# Mutating a minibinder against a Paracoccaceae SGNH/GDSL hydrolase

The target was an SGNH/GDSL hydrolase family protein from Paracoccaceae.

Target sequence: MSAKPDLLILGDSHAIALKQGADLLGLPAEELQFSGAGWHDQRFALGENGLEVRGIPRAAGQLRALREKLGVADVFASGIPVLTTVGFHLGRLVPPFGWNGHQVQEEDAAGITEGLTASRAFAKEYVQHYRRRHFRLLRRLARLTTLIVVVPPRVHDRPNYDSFQHIIVEDLRGVGLTVYDPAEDLAGEDGFLPDNLMAEDGIHATAECGAMMIAAMREQGLLAA

Starting binder sequence: MSSKVRFILIINPEGGKLSSKAIEKIVSLLKNFSKLVELIKKIGEEEGNEEFVKRMLKLLSKYYENLLNNVLKKYGSKASITLKIVEVKR

Predicted structure:
Amino acid sequence: MSAKPDLLILGDSHAIALKQGADLLGLPAEELQFSGAGWHDQRFALGENGLEVRGIPRAAGQLRALREKLGVADVFASGIPVLTTVGFHLGRLVPPFGWNGHQVQEEDAAGITEGLTASRAFAKEYVQHYRRRHFRLLRRLARLTTLIVVVPPRVHDRPNYDSFQHIIVEDLRGVGLTVYDPAEDLAGEDGFLPDNLMAEDGIHATAECGAMMIAAMREQGLLAA
Amino acid sequence: MSSKVRFILIINPEGGKLSSKAIEKIVSLLKNFSKLVELIKKIGEEEGNEEFVKRMLKLLSKYYENLLNNVLKKYGSKASITLKIVEVKR
């Protein structure tokens, strides 16, 4: 009988830091991970065996291996806590068609930009359209086990990311999901993680940051110590 | 660039939510709108004709505002869309 992991980690590239952090802490963890593009394009489904991956052979293989290791059809119904980065995928969510910002909630924005600026009300409907299936998945997982949604780190010079991220976090918390946001915990007063907790790409957290996030979630009682 | 403009899309949500099909149509229309805005600006810049750009952008904005509201009507939404053109201050 294979040893049962302490954590399941589900997500996009931002899940990598969580897996690496679990490794640094000596916490047995298994991951199912594929690109944010795959998540945005909805290359997943909810079937009779829970989550399925569509059109991504490597990730489908990861899921199949997890089913075999745990001896179950639905790995997320096994009572193992889940850390997830599903629901953001901000690089694909922000529209490419000249959308220069939407932090403007009214017509009176300071700062002048060319192009299209949308109201917050439209941005909320836009998020619901592109993330409805993701939110449905997360709500199902939260009924089956302990689920924590982990927010990606803020990225410098990407105010459109911040605006969509804020809307997503509000929506997740509004339906009662547990959200851990490193910007609220590990960041300085400016809301950005210290440079030593970010990879050189300025987008992804380091393995050390992943360990700090898991440790913080345990200290806060979100995960069992 | 001689003239900079901003377009502000406002959804006045009286009457309810937008269907997924309505959102898809709106996004498609806005993509086309943005492409035409850039084309008009390019033509105006190449010909040095700021008045042409301003006139054409006002017409395009009005036309697309009507298209966007027709989408809302088609899908039974009581919401309305305003697509404003605003000159950017220096």

All structures and binding effects described here were predicted by computation, and none was measured.

## Round 1: K17N

Lys17, in a binder loop, only grazed the target's Glu125. Changing it to asparagine came out about even in the prediction, so the starting design remained the parent sequence. Asn17 made a backbone hydrogen bond to Glu125, and the binder's Glu14 settled against target Ala121, but these additions brought no clear benefit.

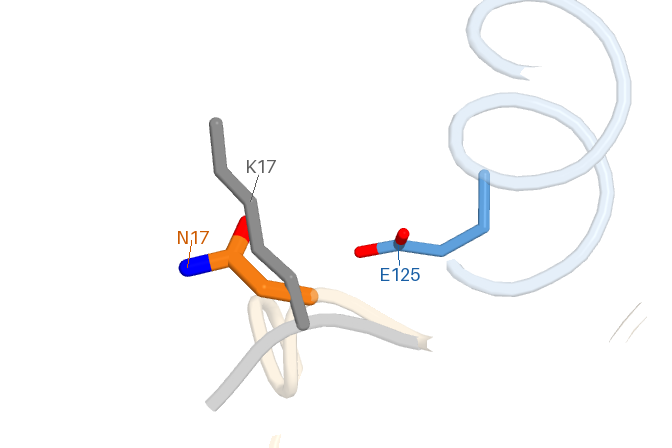
K17N beside target Glu125, with the old side chain in gray, the new one in orange and target residues in blue. These views use one predicted model apiece and draw its polar contacts as dashes; a bond that most other predictions lack is treated as absent in the text.

## Round 2: E24A+K41H

Both positions lay in the binder's first helix, where Glu24 rested against target His129 and Lys41 formed a salt bridge with target Glu114. The pair was computed to be strongly unfavorable and was dropped. No reliable binding arrangement emerged. Alanine has little reach and histidine is mostly uncharged, so either original contact may have been missed.

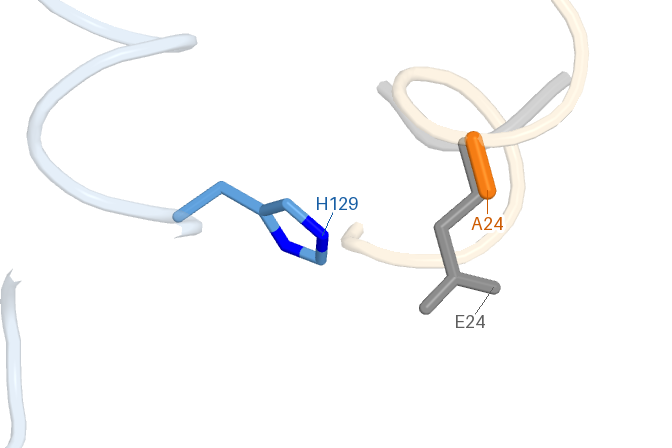
E24A shown with target His129.

## Round 3: M1N+K4Y

The binder's Met1 had no consistent contact, while Lys4, in its first strand, lay against target Glu114. The prediction was essentially unchanged, and the parent sequence stayed. Asn1 also lacked a steady partner, and Tyr4 leaned on target Thr113 and Glu114, suggesting that position 4 did not require a positive charge.

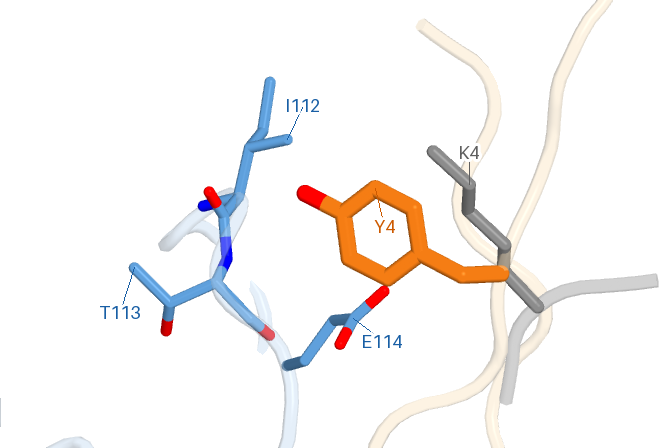
K4Y near target Ile112, Thr113 and Glu114.

## Round 4: R6K+I23V

Arg6 in the binder's first strand brushed target Glu107, Ala109, Thr113, Gly115 and Thr117, and helical Ile23 sat against target Glu125 and His129. These mutations were computed to be neutral and were not kept. Lys6 packed against Thr117, while Val23 met target Tyr126 and His129. Both preserved the original chemistry, which probably explained the tolerance.

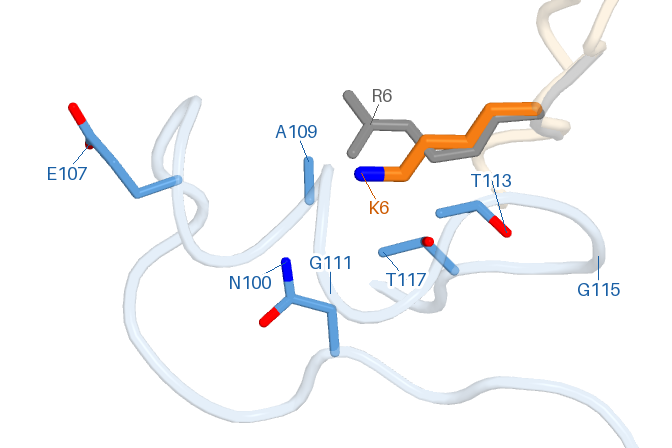
R6K among target Asn100, Glu107, Ala109, Gly111, Thr113, Gly115 and Thr117.

## Round 5: I26W

Ile26 in the binder's first helix pressed against the target's Phe122. Tryptophan came out far behind in the prediction and was rejected. The complex could not be modelled with confidence. Although tryptophan is also hydrophobic, its double ring was probably too large for the space beside Phe122.

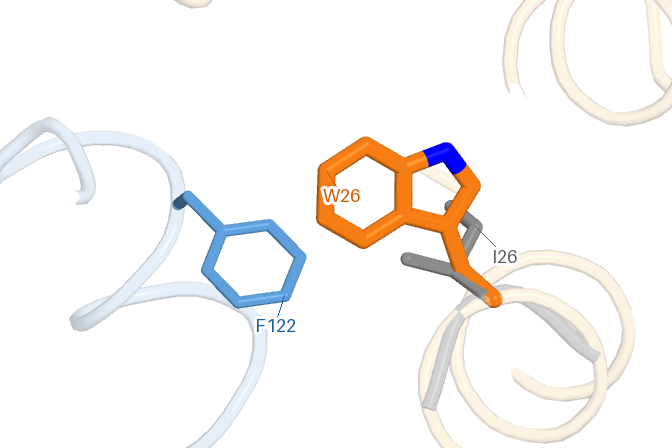
I26W next to target Phe122.

## Round 6: I10S+V27F

The binder's Ile10, in the first strand, skimmed target Glu107 and Ser119, and its helical Val27 packed against target Tyr126. Together the mutations were computed to be highly unfavorable, leaving the parent sequence in place. No dependable complex was found. Phenylalanine may have crowded the target's aromatic rings, or serine may have weakened the binder's own strand.

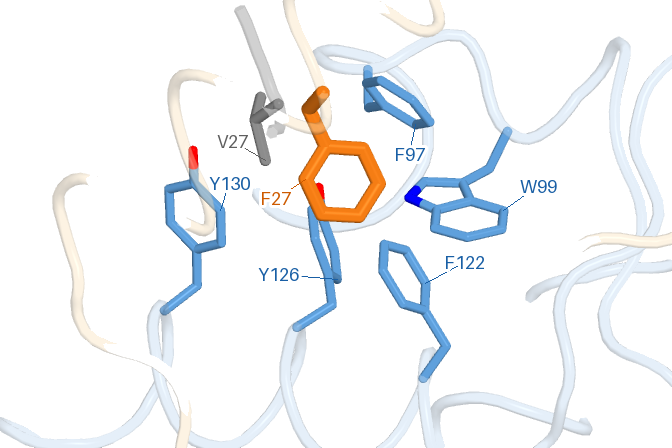
V27F with target Phe97, Trp99, Phe122, Tyr126 and Tyr130.

## Round 7: E24F+L30H

Along the binder's first helix, Glu24 touched target His129, and Leu30 lay against target Phe97 and Leu116. This variant fell far behind in the prediction and was discarded. Its placement on the target was uncertain. A polar histidine plausibly suited Leu30's greasy surroundings poorly, although Phe24 could also have been responsible.

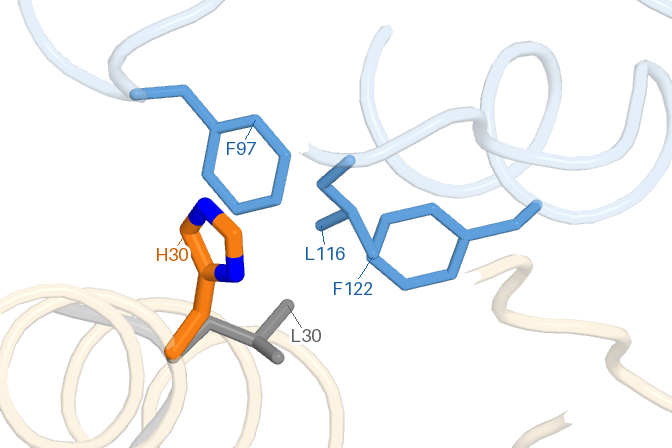
L30H facing target Phe97, Leu116 and Phe122.

## Round 8: K17R+S77N

The binder's Lys17 made only glancing contact with target Glu125, and Ser77, in another loop, had no steady partner. The combination was computed to be favorable and became the parent sequence.

Arg17 formed a salt bridge with Glu125 and packed against both it and target Gln128. The binder's Arg6 also gained a hydrogen bond to target Thr117. Since Asn77 made no lasting contact, arginine's long reach and broad charged tip offered a plausible explanation, but neither mutation was tested alone.

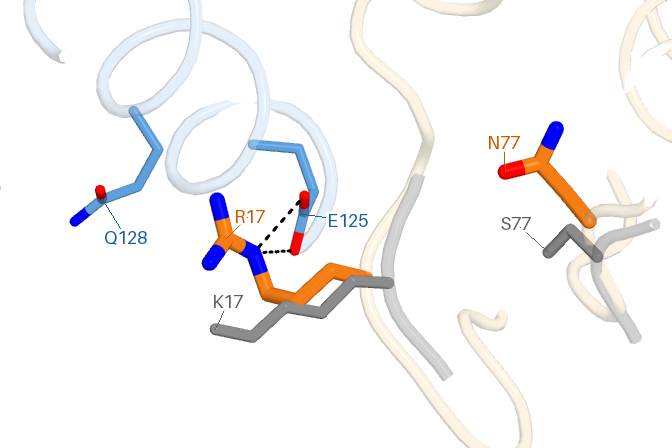
K17R+S77N, drawn with target Glu125 and Gln128.

## Round 9: E24D+I26Y

In the new parent sequence, Glu24 packed against and hydrogen-bonded to target His129, while Ile26 still met target Phe122. The predicted effect was strongly unfavorable, so neither mutation was retained. No trustworthy arrangement was obtained. The result echoed I26W and fitted a lack of room for rings at position 26, though the shorter Asp24 might also have failed to reach His129.

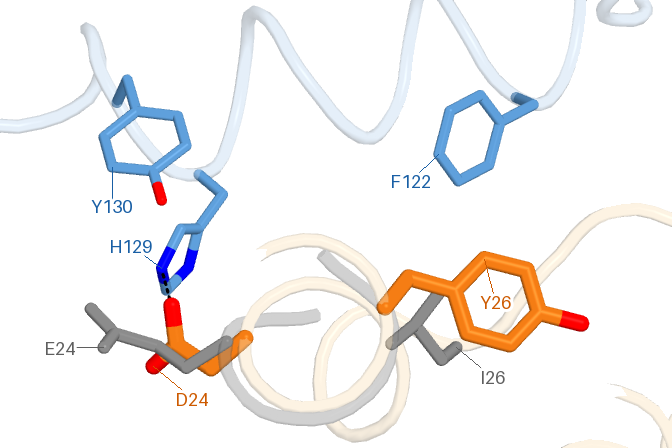
E24D+I26Y near target Phe122, His129 and Tyr130.

## Round 10: L18A

Leu18, in the binder loop before the first helix, packed against target Phe122 and Glu125 and made a backbone hydrogen bond to Glu125. Trimming it to alanine put the design far behind in the prediction, and leucine stayed. The binder no longer docked convincingly. Alanine can make the same backbone bonds, so the missing hydrophobic bulk was the likely cause.

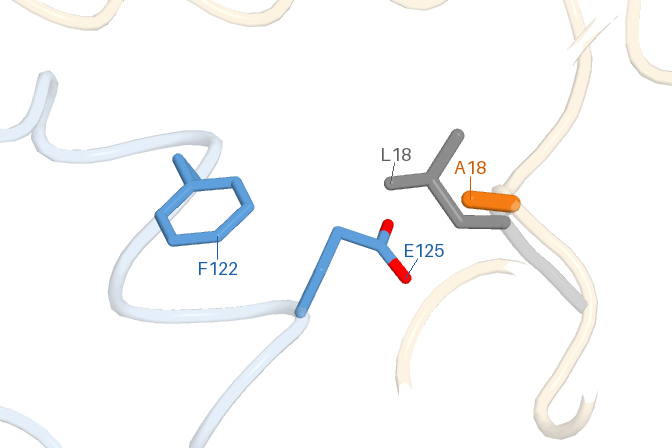
L18A alongside target Phe122 and Glu125.

## Round 11: R6S+R17Y

The binder's Arg6 lay against and hydrogen-bonded to target Thr117, while Arg17 paired with target Glu125 and touched Gln128. Replacing both was computed to be unfavorable, and the parent sequence was kept.

Ser6 hydrogen-bonded to the backbone of target Thr113 and Gly115, but Tyr17 hardly reached Glu125. Hydrogen bonds from binder Val5 to target Gly115 and from binder Ser34 to target Phe97 also disappeared. These losses, together with the salt bridge, probably outweighed serine's new bonds.

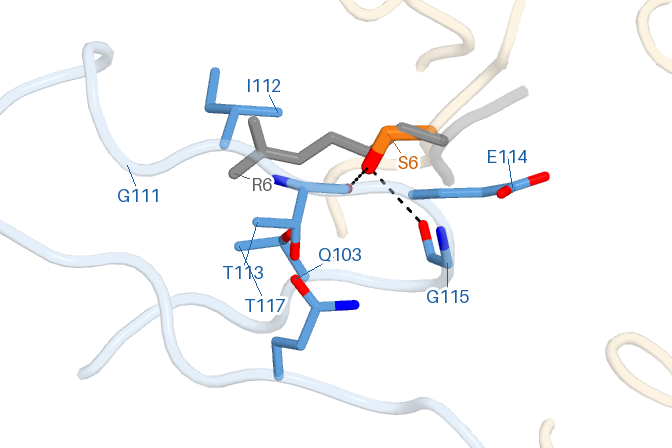
R6S with target Gln103, Gly111, Ile112, Thr113, Glu114, Gly115 and Thr117.

## Round 12: L9R+E38D

Leu9 in the binder's first strand formed backbone hydrogen bonds with target Thr117 and Ser119 and packed against target Ala118 and Phe122. Helical Glu38 had no regular contact. In the prediction this pair came out far behind, and it was set aside. No credible complex resulted. Burying arginine's charge beside Phe122 seemed the likelier problem, although Asp38 could not be excluded.

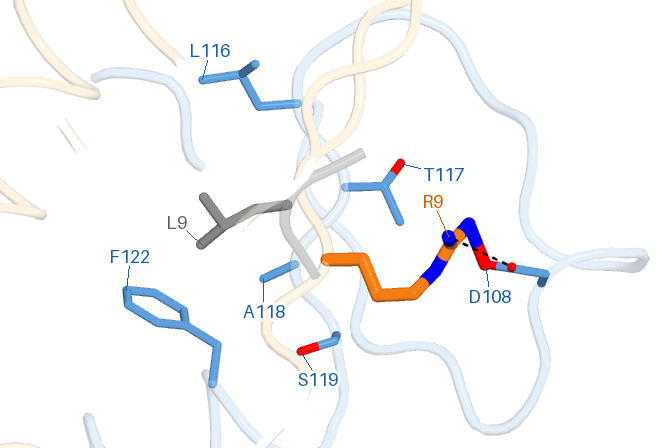
L9R among target Asp108, Leu116, Thr117, Ala118, Ser119 and Phe122.

## Round 13: R17S+S20W

The binder's Arg17 held its salt bridge to target Glu125 and leaned on Gln128. Ser20, early in the first helix, hydrogen-bonded to target His129 and Arg132. The mutations were computed to be unfavorable and were not adopted. Ser17 scarcely met Glu125, and Trp20 rested on His129 without serine's hydrogen bonds. Added packing apparently did not repay the lost polar interactions.

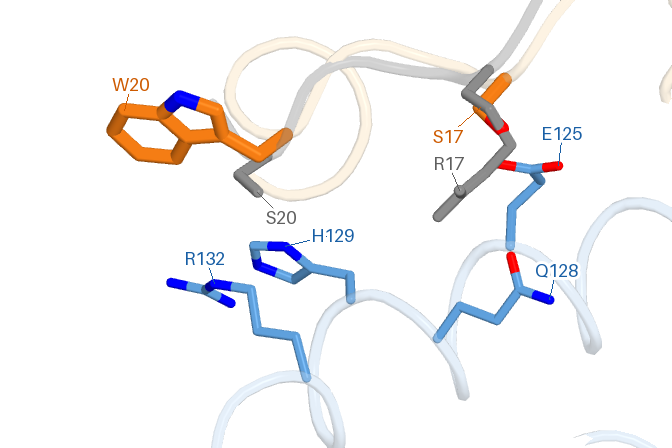
S20W+R17S beside target Glu125, Gln128, His129 and Arg132.

## Round 14: I23M+S34D

In the binder's first helix, Ile23 contacted target Glu125 and His129, and Ser34 hydrogen-bonded to the backbone of target Phe97. This variant came out ahead in the prediction and took over as the parent sequence.

Met23 kept isoleucine's partners and added target Phe122 and Tyr126, while Asp34 hydrogen-bonded to target His102. Binder Val27 gained contact with target Pro96 and Tyr130, and target Leu116 exchanged binder Leu30 for Leu9. Flexible methionine may have filled the space along the target helix better than isoleucine or valine, but its contribution was not separated from aspartate's.

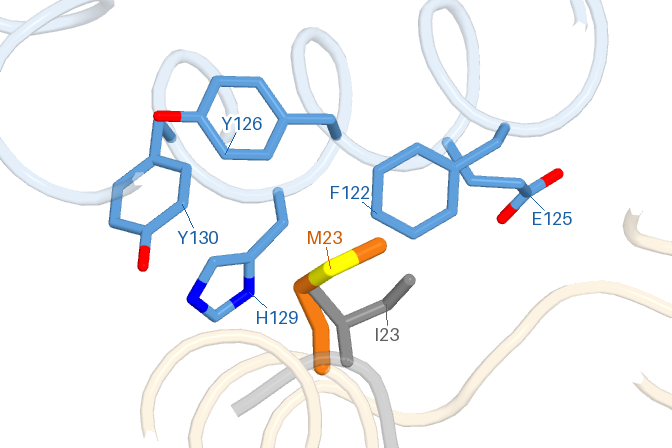
I23M with target Phe122, Glu125, Tyr126, His129 and Tyr130.

## Round 15: I11W+K31V

Ile11 in the binder's first strand lay against target Ala121 and Phe122, and helical Lys31 touched target Pro96. The computed result was roughly level, so the parent sequence stood. Trp11 kept the packing and added a backbone hydrogen bond to target Ser119. Val31 touched both Pro96 and target Phe97, while binder Arg17 lost target Gln128. Gains and losses may have cancelled.

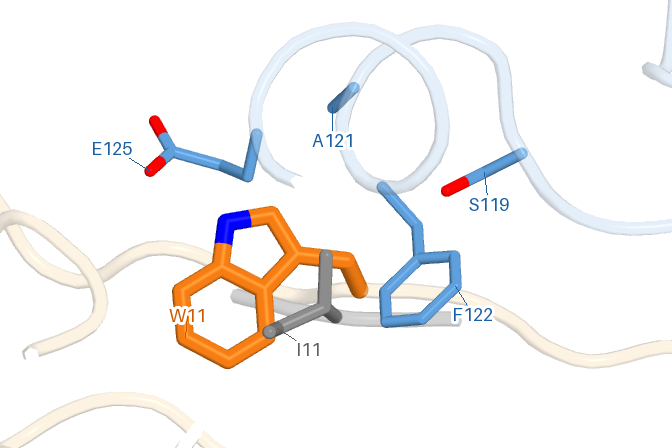
I11W near target Ser119, Ala121, Phe122 and Glu125.

## Round 16: I11L

The binder's Ile11, still against target Ala121 and Phe122, was changed to its isomer leucine. The mutation was computed to be favorable and entered the parent sequence.

Leu11 retained both contacts and made a backbone hydrogen bond to target Ser119. Binder Asp34 left target His102, instead packing against Phe97 and bonding to the backbone of Gly98. Because Trp11 had also bonded to Ser119, that bond alone did not explain the gain. Leucine's shape may simply have fitted better.

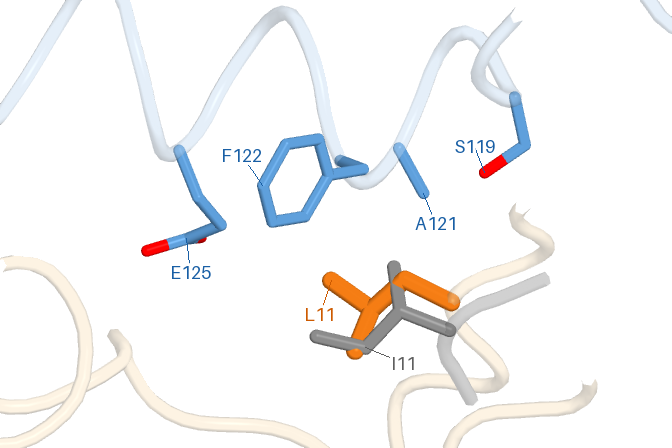
I11L beside target Ser119, Ala121, Phe122 and Glu125.

## Round 17: F7V

Phe7 in the binder's first strand packed against target Leu116 and formed backbone hydrogen bonds with target Gly115 and Thr117. Valine came out behind in the prediction and was not kept. It preserved the Leu116 and Thr117 interactions but lost the Gly115 bond, and binder Leu9 lost target Ala118. The larger ring had probably helped seat the strand.

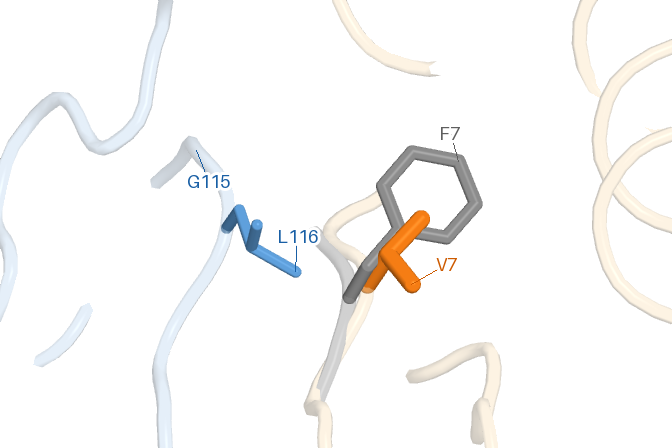
F7V with target Gly115 and Leu116.

## Round 18: K4N+P13L

The binder's Lys4 packed against target Glu114 and formed a salt bridge with it, while Pro13, in the loop after the first strand, touched target Ala121. The pair was computed to be strongly unfavorable, and the parent sequence was retained.

The binder shifted on the target. Asn4 had no stable contact, and Leu13 packed against target Phe122 and made a backbone hydrogen bond to Ser119. Binder Phe7 lost target Gly115, Leu116 and Thr117, whereas binder Leu11 now paired with Thr117 and binder Ile8 met target Ile112. The strand appeared to have slipped out of register, perhaps through losing proline's rigidity, the Lys4 contact, or both.

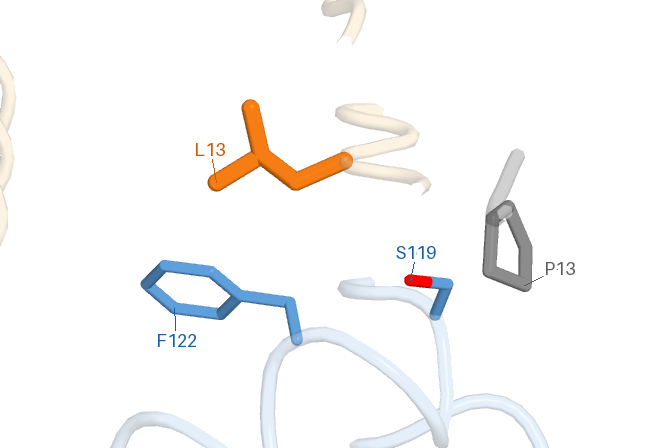
P13L with target Ser119 and Phe122, the old binder overlaid on the new pose.

## The final design

The best design, from round 16, carried I11L+K17R+I23M+S34D+S77N. It came out far ahead of the starting design in the prediction, with a confidently modelled interface.

Final binder sequence: MSSKVRFILILNPEGGRLSSKAMEKIVSLLKNFDKLVELIKKIGEEEGNEEFVKRMLKLLSKYYENLLNNVLKKYGNKASITLKIVEVKR

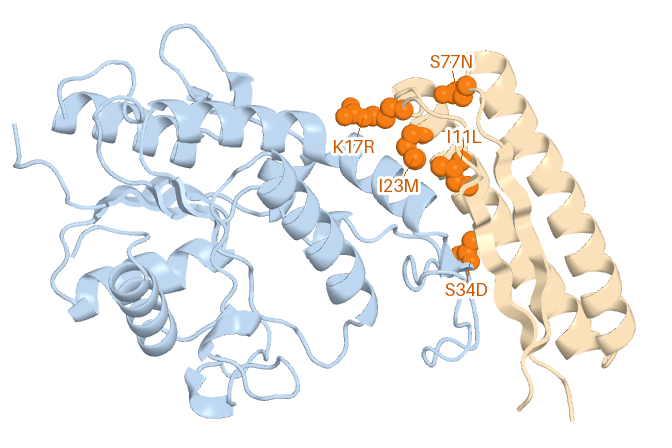
The whole final complex, with the target in pale blue, the binder in pale orange and side chains that differ from the start as orange spheres.

## What this target wanted from a binder

The predictions favored a binder strand paired with the target's backbone from Gly115 to Ser119, using binder positions 7, 9 and 11. Hydrophobic side chains suited this strand: phenylalanine at 7 against target Leu116, and leucines at 9 and 11 against target Phe122.

They also favored aliphatic side chains in the binder's loop and helix. Leu18 and Ile26 were each sensitive to a single substitution, while Met23, Val27 and Leu30 covered the target's Phe122, Tyr126 and Phe97. Around the edge, the favored designs placed arginine at 17 near target Glu125 and Gln128, glutamate at 24 against His129, and aspartate at 34 beside Phe97 and Gly98. Those polar preferences rested on paired mutations and were less certain.

The clearest predicted things to avoid were shrinking binder Phe7 or Leu18 and putting a bulky ring at 26. Paired mutations also cautioned against a ring at 27, charged or polar residues at 9 and 30, removing Ser20's hydrogen bonds, and changes that disturbed the register of the strand.